The target was a DUF930 domain-containing protein from Nitratireductor indicus, possibly a single domain of it.

Target sequence: MLRNIAAAIFGAMLLSTPAQAFNTGMKASLMKLDPVTRLEQRCDVAVMETIRHDQNRFNPDRVVAYTFEEPNVDGDEISSHGAAFRSKGHWYRLAFSCKTAPDHIEVLALEYKVGDEIPRDDWKRLNLWK

Starting minibinder: MSKEDEMNIFLNPLERAKKQGDPDRAVEVLQHFGIPLPDRDGDDGSPSSEYVMVALIAIMELL

This is the structural model for those sequences.
């Protein structure tokens, strides 16, 4: 029953307006978020894009800043030593530091380090998924 | 902008709300993106766990 209700909700979202809202530009989507969440998501995307560009072996499709610990946020800067990213069905440890302009859109500085693959046996405990 | 970028922007705030046990935050994110939801009302006037669960499951099932 719950799965059938969930499928109906997804269908309605896809057939009505959500797909169009989903396809707005990145700035428009980010501006829908509160400033702290905007900073986190802007920087998550920036890290994902930079890894995708820098390292051919990866094709990241998700970054999670809080997998092992809450990120440190200070004004327009966010850093995490306990992040993770997903690439090709696998999760990897990630550390990053990111600073934006006050709008939390323009990235001014970004550093990251890719760590070890996170074993599949740890995913459920870490709220990671396939 | 890639599809993966948009999914991260949209889904991570929801996953964070789920991890934090904050169903009102999950609903706020969905409403900001214009996603229709079942009625919020639980029997006691708080958001039902079905409401929050369905919203989160529906988004994860699309992927």

Every structure and binding outcome here was computed, and none was measured.

## Step 1: D5E, K19Y, E61M

In the starting design, the first baseline, binder D5 lay against target V45 and the like-charged E49 and formed a salt bridge with R52. Binder K19 touched target Y66 and hydrogen-bonded to its backbone, while binder E61 had no lasting contact. Carrying these replacements, the binder formed a far weaker predicted interaction, and they were dropped. It could not be placed reliably. Glutamate may have kept the repulsion from target E49, and tyrosine may have lost the lysine's hydrogen bond.

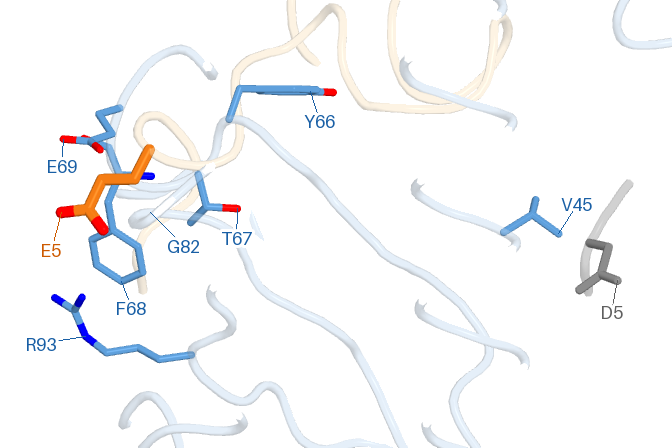
Binder D5E overlaid on the earlier pose near target V45 and Y66, with the old side chain gray, the new one orange and target residues blue. Here and below, any dashes link polar atoms that lie close in one sampled model; some don't hold up in repeat predictions, and the text doesn't count them.

## Step 2: F33L, V54I

Binder F33, in helix 2, rested against target S29, K32 and L33. Binder V54, in helix 3, made no consistent contact. Under this pair, predicted affinity fell sharply, and the baseline stayed. No dependable binding position emerged. Leucine may have covered this patch less well than a flat ring, though V54I could have contributed.

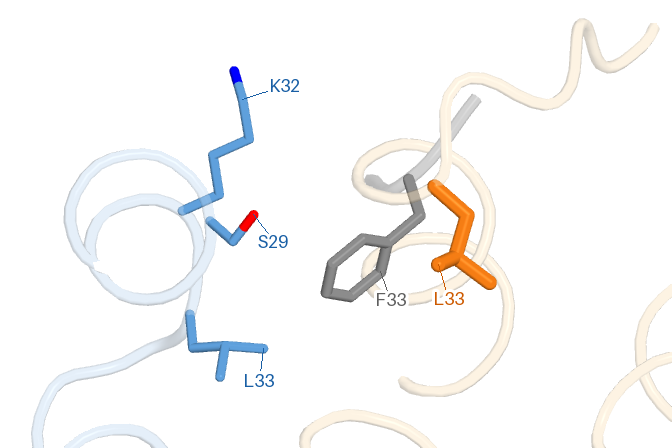
Binder F33L with target S29, K32 and L33.

## Step 3: M1S, F33Q, M60D

Binder M1 touched target M26, binder F33 covered target S29, K32 and L33, and binder M60 had no regular partner. With these replacements introduced, the prediction was a severe impairment, and none was kept. The docking was uncertain. All three exchanged hydrophobic side chains for polar ones, plausibly costing nonpolar contact or fold stability.

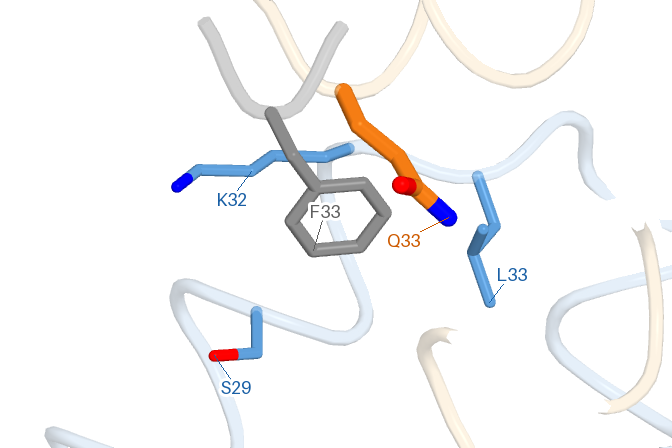
Binder F33Q beside target S29, K32 and L33.

## Step 4: E6K, I35E, V54Y

Binder E6 in helix 1, I35 in a loop and V54 in helix 3 all lacked stable contact with the target. The variant showed poorer predicted binding and was set aside. Its placement was unresolved, and the old contacts offered no explanation.

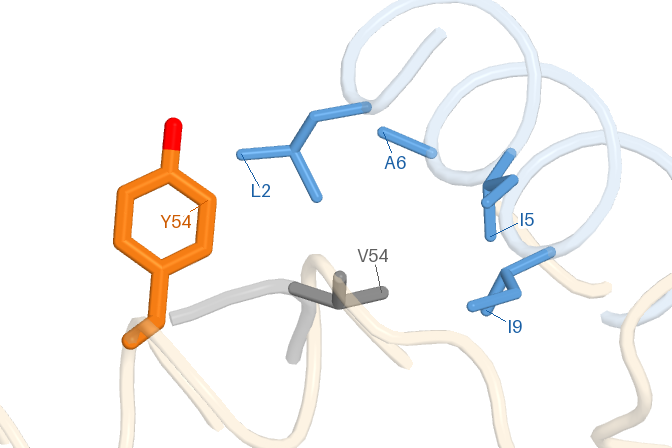
Binder V54Y overlaid on the earlier pose near target L2, I5, A6 and I9.

## Step 5: D5H, R16Y

Binder D5 sat by target V45, E49 and R52. Binder R16, also in helix 1, formed salt bridges with target E40 and E70 and leaned on Y66. With both replacements present, the binder's modelled hold loosened greatly, so the baseline stood. No trustworthy complex formed. Tyrosine cannot supply the positive charge that the glutamates paired with, a likely cost, although D5H also removed a salt bridge.

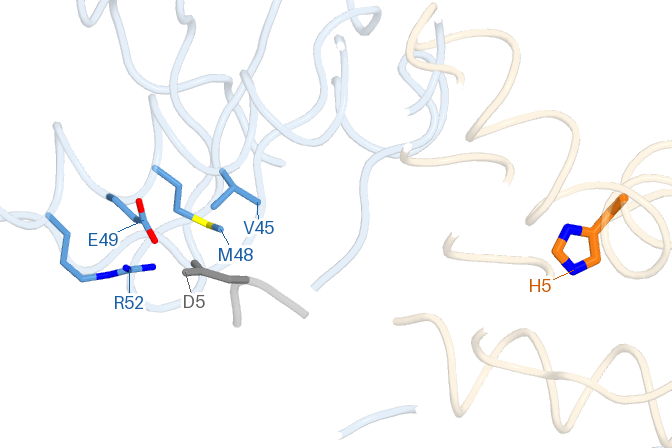
Binder D5H overlaid on the earlier pose by target V45, M48, E49 and R52.

## Step 6: M7G, L11A

In helix 1, binder L11 lay against target R62, while binder M7 had no persistent contact. Carrying the pair, the binder was predicted to interact much more weakly, and both were discarded. Its position was poorly defined. Alanine offers little surface to cover an arginine, and glycine may have destabilized the helix.

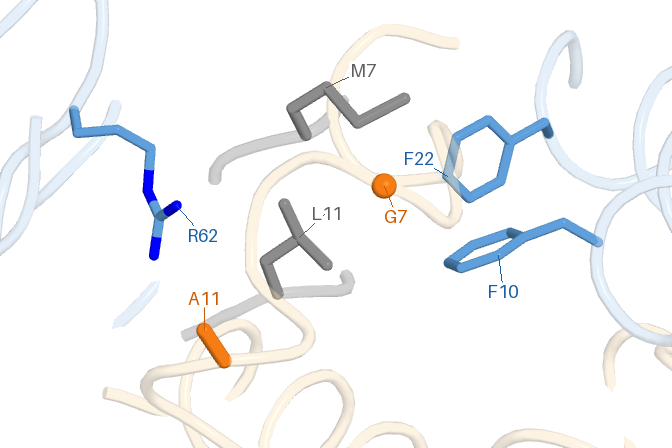
Binder L11A and M7G overlaid on the earlier pose near target F10, F22 and R62.

## Step 7: M1F, R25H

Binder M1 touched target M26. Binder R25, in helix 2, made a salt bridge with target D34 and a hydrogen bond to T37. Under these replacements, computed affinity dropped steeply, leaving the baseline unchanged. No reliable arrangement was found. Histidine, shorter and mostly neutral, probably could not stand in for arginine, though M1F was not tested alone.

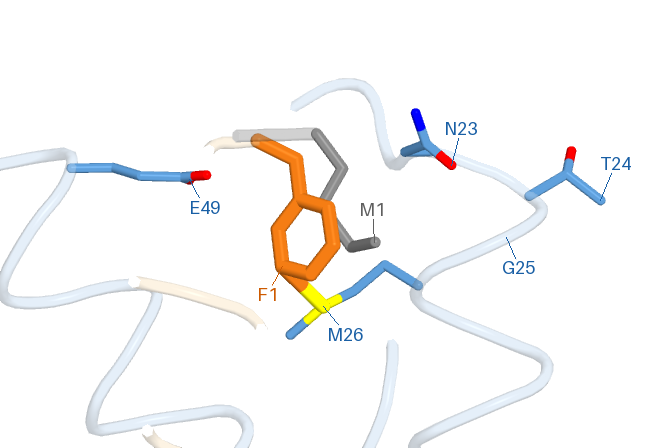
Binder M1F near target T24, G25, M26 and E49.

## Step 8: N8W, R16N, I57V

Binder N8 hydrogen-bonded to target Q41 and the V63 backbone, and nestled against M48 and R62. Binder R16 paired with target E40 and E70, while binder I57 had no fixed partner. Once these were introduced, predicted binding was badly impaired, and they were rejected. The variant had no clear placement. Tryptophan was probably too bulky for the asparagine's site, and R16N gave up the charge facing the glutamates.

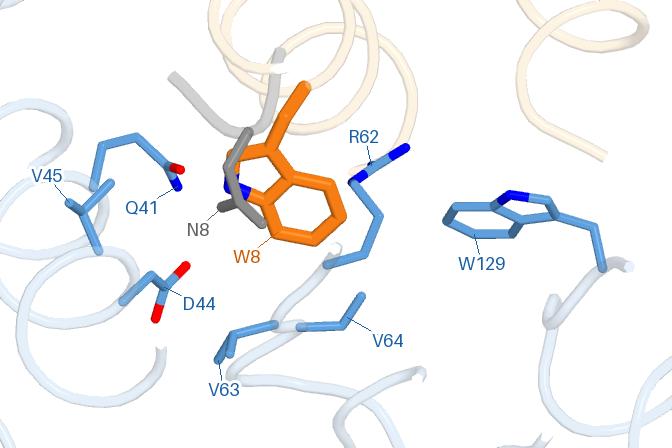
Binder N8W overlaid on the earlier pose among target Q41, D44, V45, R62 and V63.

## Step 9: E6D, P36L

Neither binder E6 nor the binder's loop residue P36 touched the target consistently. The variant showed weaker computed binding and was not retained. Its docking was ambiguous, and the contacts did not explain the loss. Aspartate favors helices less than glutamate, and losing proline may have loosened the loop.

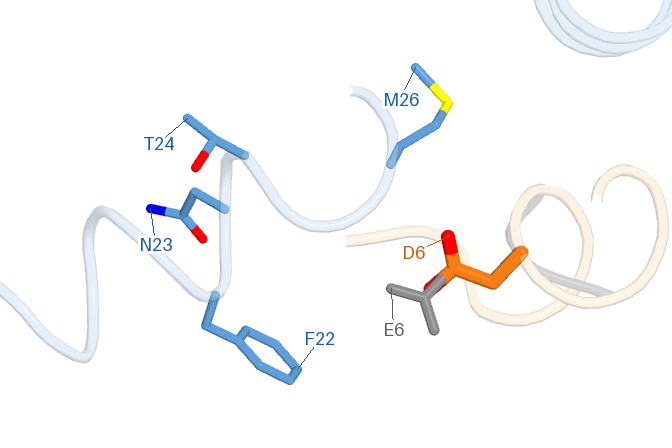
Binder E6D near target F22, N23, T24 and M26.

## Step 10: P36M, P38K

Binder P36 and P38 shared the loop after helix 2, without sustained target contact. With both replaced, the predicted hold loosened, and the baseline remained. The complex was again ill defined. Prolines restrict the backbone, so these may have mattered by shaping the loop.

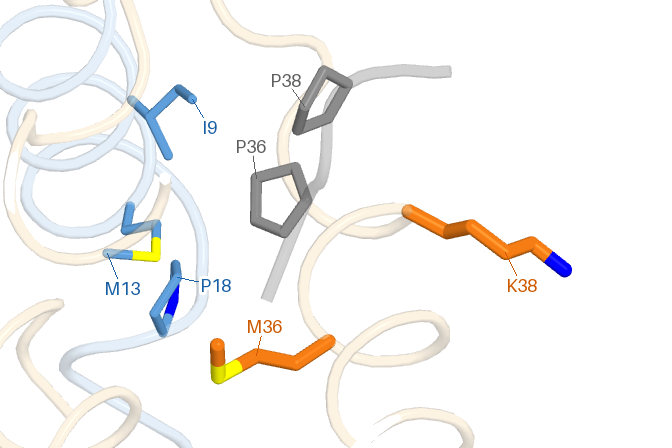
Binder P36M and P38K overlaid on the earlier pose near target I9, M13 and P18.

## Step 11: H32D, A58H

Binder H32, in helix 2, hydrogen-bonded to the backbone of target K32. Binder A58, in helix 3, had no regular contact. Carrying both replacements, the binder formed a stronger predicted interaction and became the baseline. Binder D32 only grazed target K32, and binder H58 found no lasting partner. An acid near a lysine might be favorable, but no salt bridge appeared, and the contacts left the gain unexplained.

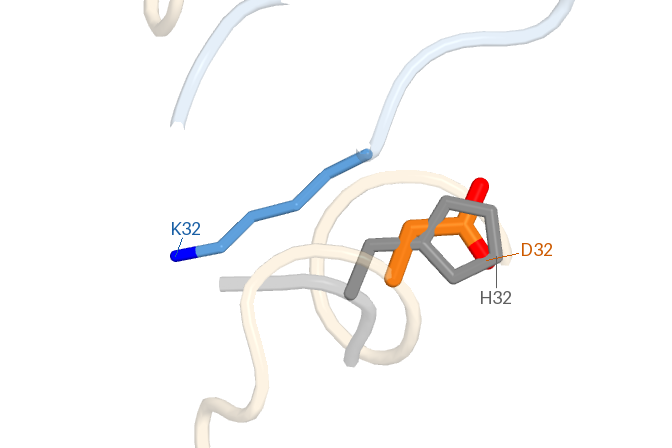
Binder H32D with target K32.

## Step 12: P13V, R16K

Binder P13 fitted against target T37 and Q41. Binder R16 bridged target E40 and E70, and also touched Y66 with a backbone hydrogen bond. Under this pair, predicted affinity fell a long way, and neither was kept. No credible binding position remained. Lysine preserved the charge but may have lacked the broad guanidinium group needed to engage both acids. Alternatively, replacing proline may have reshaped helix 1.

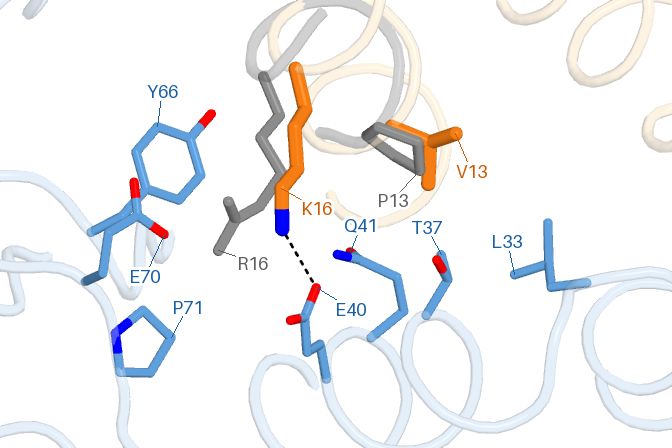
Binder R16K and P13V with target T37, E40, Q41, Y66 and E70.

## Step 13: N12H, E15Q, F33W

Binder N12 touched target Q41 and made hydrogen bonds with R62, V63 and Y66, some through backbone atoms. Binder E15 hydrogen-bonded to target Y66 and lay against it and W129. Binder F33 covered target S29, K32 and L33. With the replacements introduced, the prediction was a major impairment, and the baseline held. The variant could not be positioned with certainty. Histidine may have disrupted the asparagine's bonding network, and tryptophan may have overfilled the phenylalanine's site.

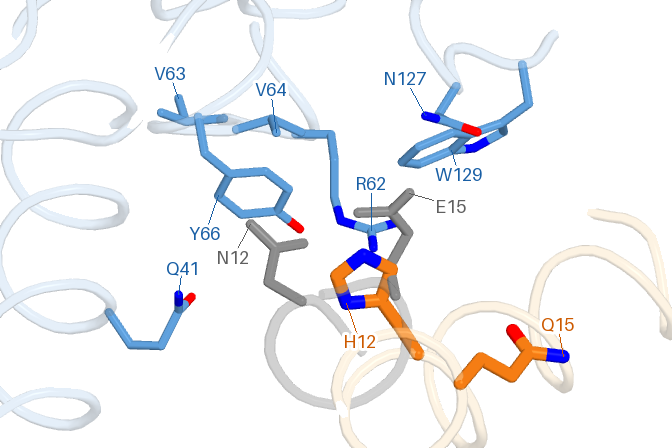
Binder N12H and E15Q overlaid on the earlier pose by target Q41, R62, Y66 and W129.

## Step 14: N8E, R25Q

Binder N8 hydrogen-bonded to target Q41 and the V63 backbone, and binder R25 engaged target D34 and T37. The variant showed much poorer predicted binding and was dropped. Its placement was unreliable. Glutamate lacks asparagine's side-chain hydrogen-bond donor, and glutamine cannot form a salt bridge, so either could have been responsible.

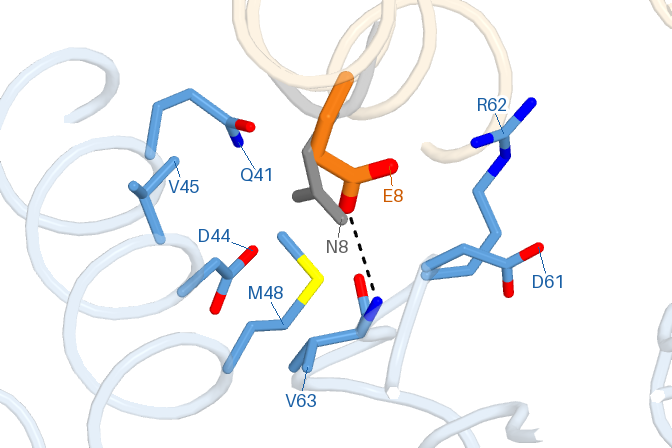
Binder N8E among target Q41, D44, M48, R62 and V63.

## Step 15: D5Y, M7L, D44S

Binder D5 still lay against target V45 and the like-charged E49. Binder M7 and the binder's loop residue D44 had no stable contacts. With all three replaced, the modelled hold tightened, and this became the baseline.

Binder Y5 lay against target M26, V45, M48 and E49, binder L7 brushed target R62, and binder S44 had no regular partner. As the pose shifted, binder E6 gained hydrogen bonds to target S29 and the M26 backbone, and binder L63 gained a backbone bond to target R86. Binder M1 left target M26, and binder N12 lost its bond to target R62.

Tyrosine plausibly relieved repulsion and covered a largely nonpolar patch. Histidine had also removed the charge in step 5, but it was smaller and came with R16Y. No variant isolated D5Y.

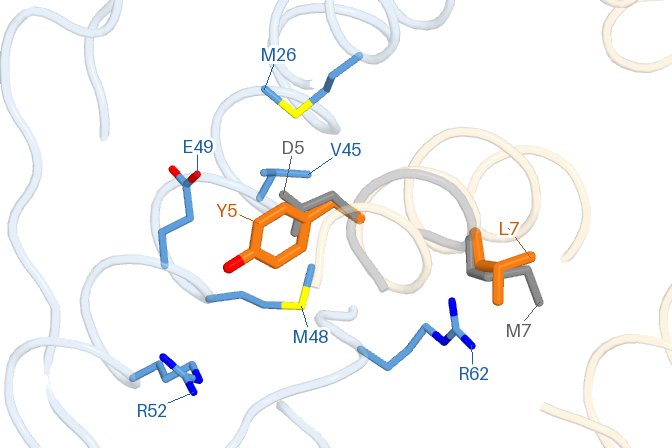
Binder D5Y and M7L with target M26, V45, M48, E49 and R62.

## Step 16: K18R, I59A

Binder K18 in helix 1 and I59 in helix 3 had no consistent target contact. Carrying these replacements, the binder formed a weaker predicted interaction, and the baseline stayed. Binder R18 hydrogen-bonded to target N127, binder N8 and N12 gained bonds to target R62, and binder A59 found no partner. However, binder E15 lost its contacts with target Y66 and W129. That loss, or poorer packing around the small alanine, may have outweighed the new bonds.

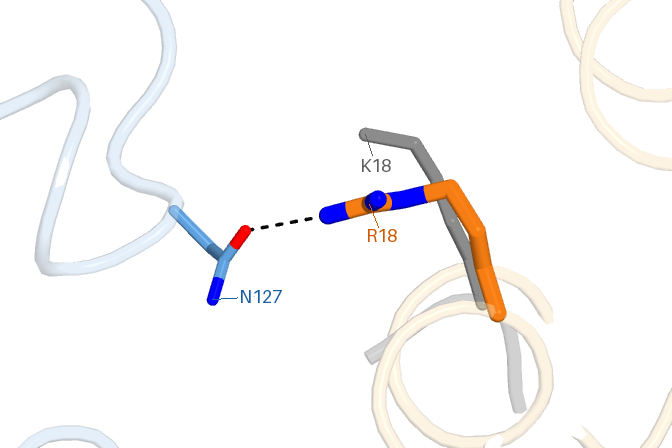
Binder K18R with target N127.

## Step 17: A55E, L63N

Binder A55, in helix 3, had no lasting contact, and the binder's terminal L63 made a backbone hydrogen bond to target R86. Under this pair, predicted affinity rose, and both were carried forward.

Binder E55 lay against target G11 and L14, while the backbone of binder N63 bonded to both target R62 and R86. The pose shifted, bringing binder E6 against target F22 and M26 and binder P36 against target M13, though binder E15 stopped leaning on target Y66. The gain may have come from this wider contact, with glutamate offering more reach than alanine.

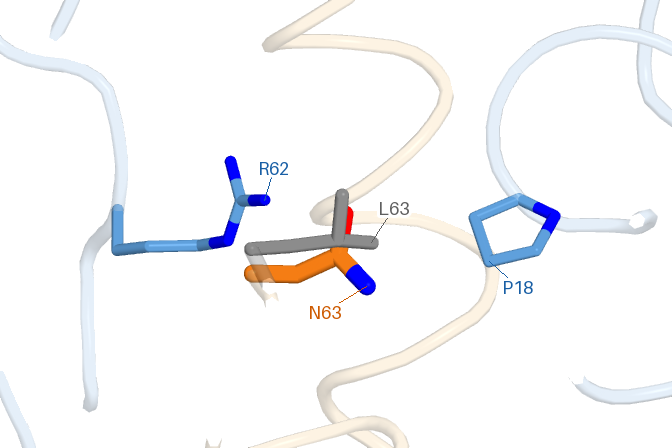
Binder L63N near target P18 and R62, with the old binder overlaid on the new pose.

## Step 18: E4V, E6R

Binder E4 formed a salt bridge with target R62 and touched the like-charged D61. Binder E6 rested on target F22 and M26 and hydrogen-bonded to S29 and the M26 backbone. With both replacements introduced, predicted binding was impaired, and they were discarded.

Binder V4 touched target M48 and D61, but binder R6 only skimmed target G25 and S29. In the shifted pose, binder Y5 regained target M26, while binder N12 lost its bonds to target Q41 and Y66 and binder P36 left target M13. The lost polar bonds probably outweighed any relief of repulsion.

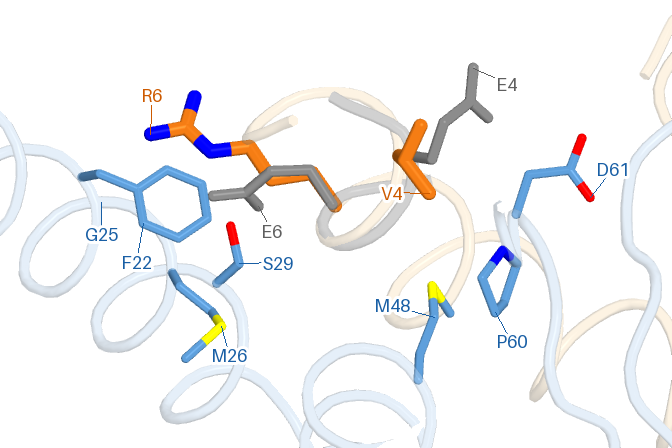
Binder E6R and E4V with target F22, G25, M26, S29, M48 and D61.

## The final design

The best design came from step 17 and carried D5Y, M7L, H32D, D44S, A55E, A58H and L63N. It had far better predicted binding than the start and a confidently modelled interface.

Final sequence: MSKEYELNIFLNPLERAKKQGDPDRAVEVLQDFGIPLPDRDGDSGSPSSEYVMVELIHIMELN

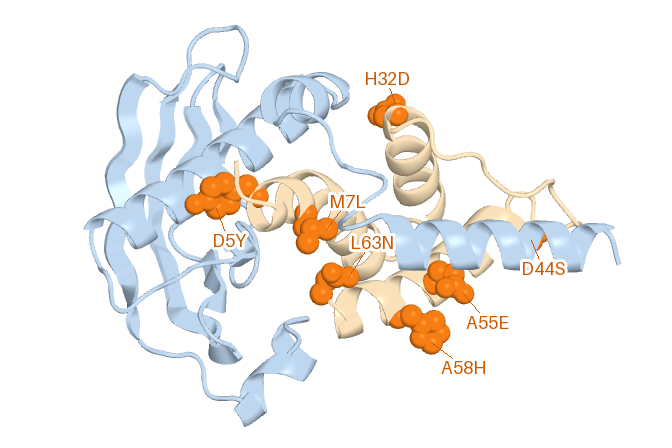
The final complex, with the target pale blue, the binder pale orange and side chains that differ from the start as orange spheres.

## What the target wants

The predictions favored a polar core along binder helix 1: compact amides at N8 and N12, bonding to target Q41 and to V63 or Y66, and arginine at 16 for target E40 and E70. In helix 2, they favored arginine at 25 for target D34 and T37, and phenylalanine at 33 against target F22, K32 and L33.

Around this core, the preferred design placed binder Y5 on target V45 and M48, binder I9 on target M26, L30 and V45, and binder P13 on target T37 and Q41. Glutamates at binder 4, 6 and 15 bonded to target R62, S29 and Y66, respectively. The binder's loop residues 35 to 38 and helix 3 added mostly nonpolar contact with the target's N-terminal helix.

The predictions argued against replacing either arginine, enlarging or charging the two asparagines, substituting binder F33 or E6, or removing the prolines at binder 13, 36 and 38. Every step combined replacements, so each single-position preference remains an inference.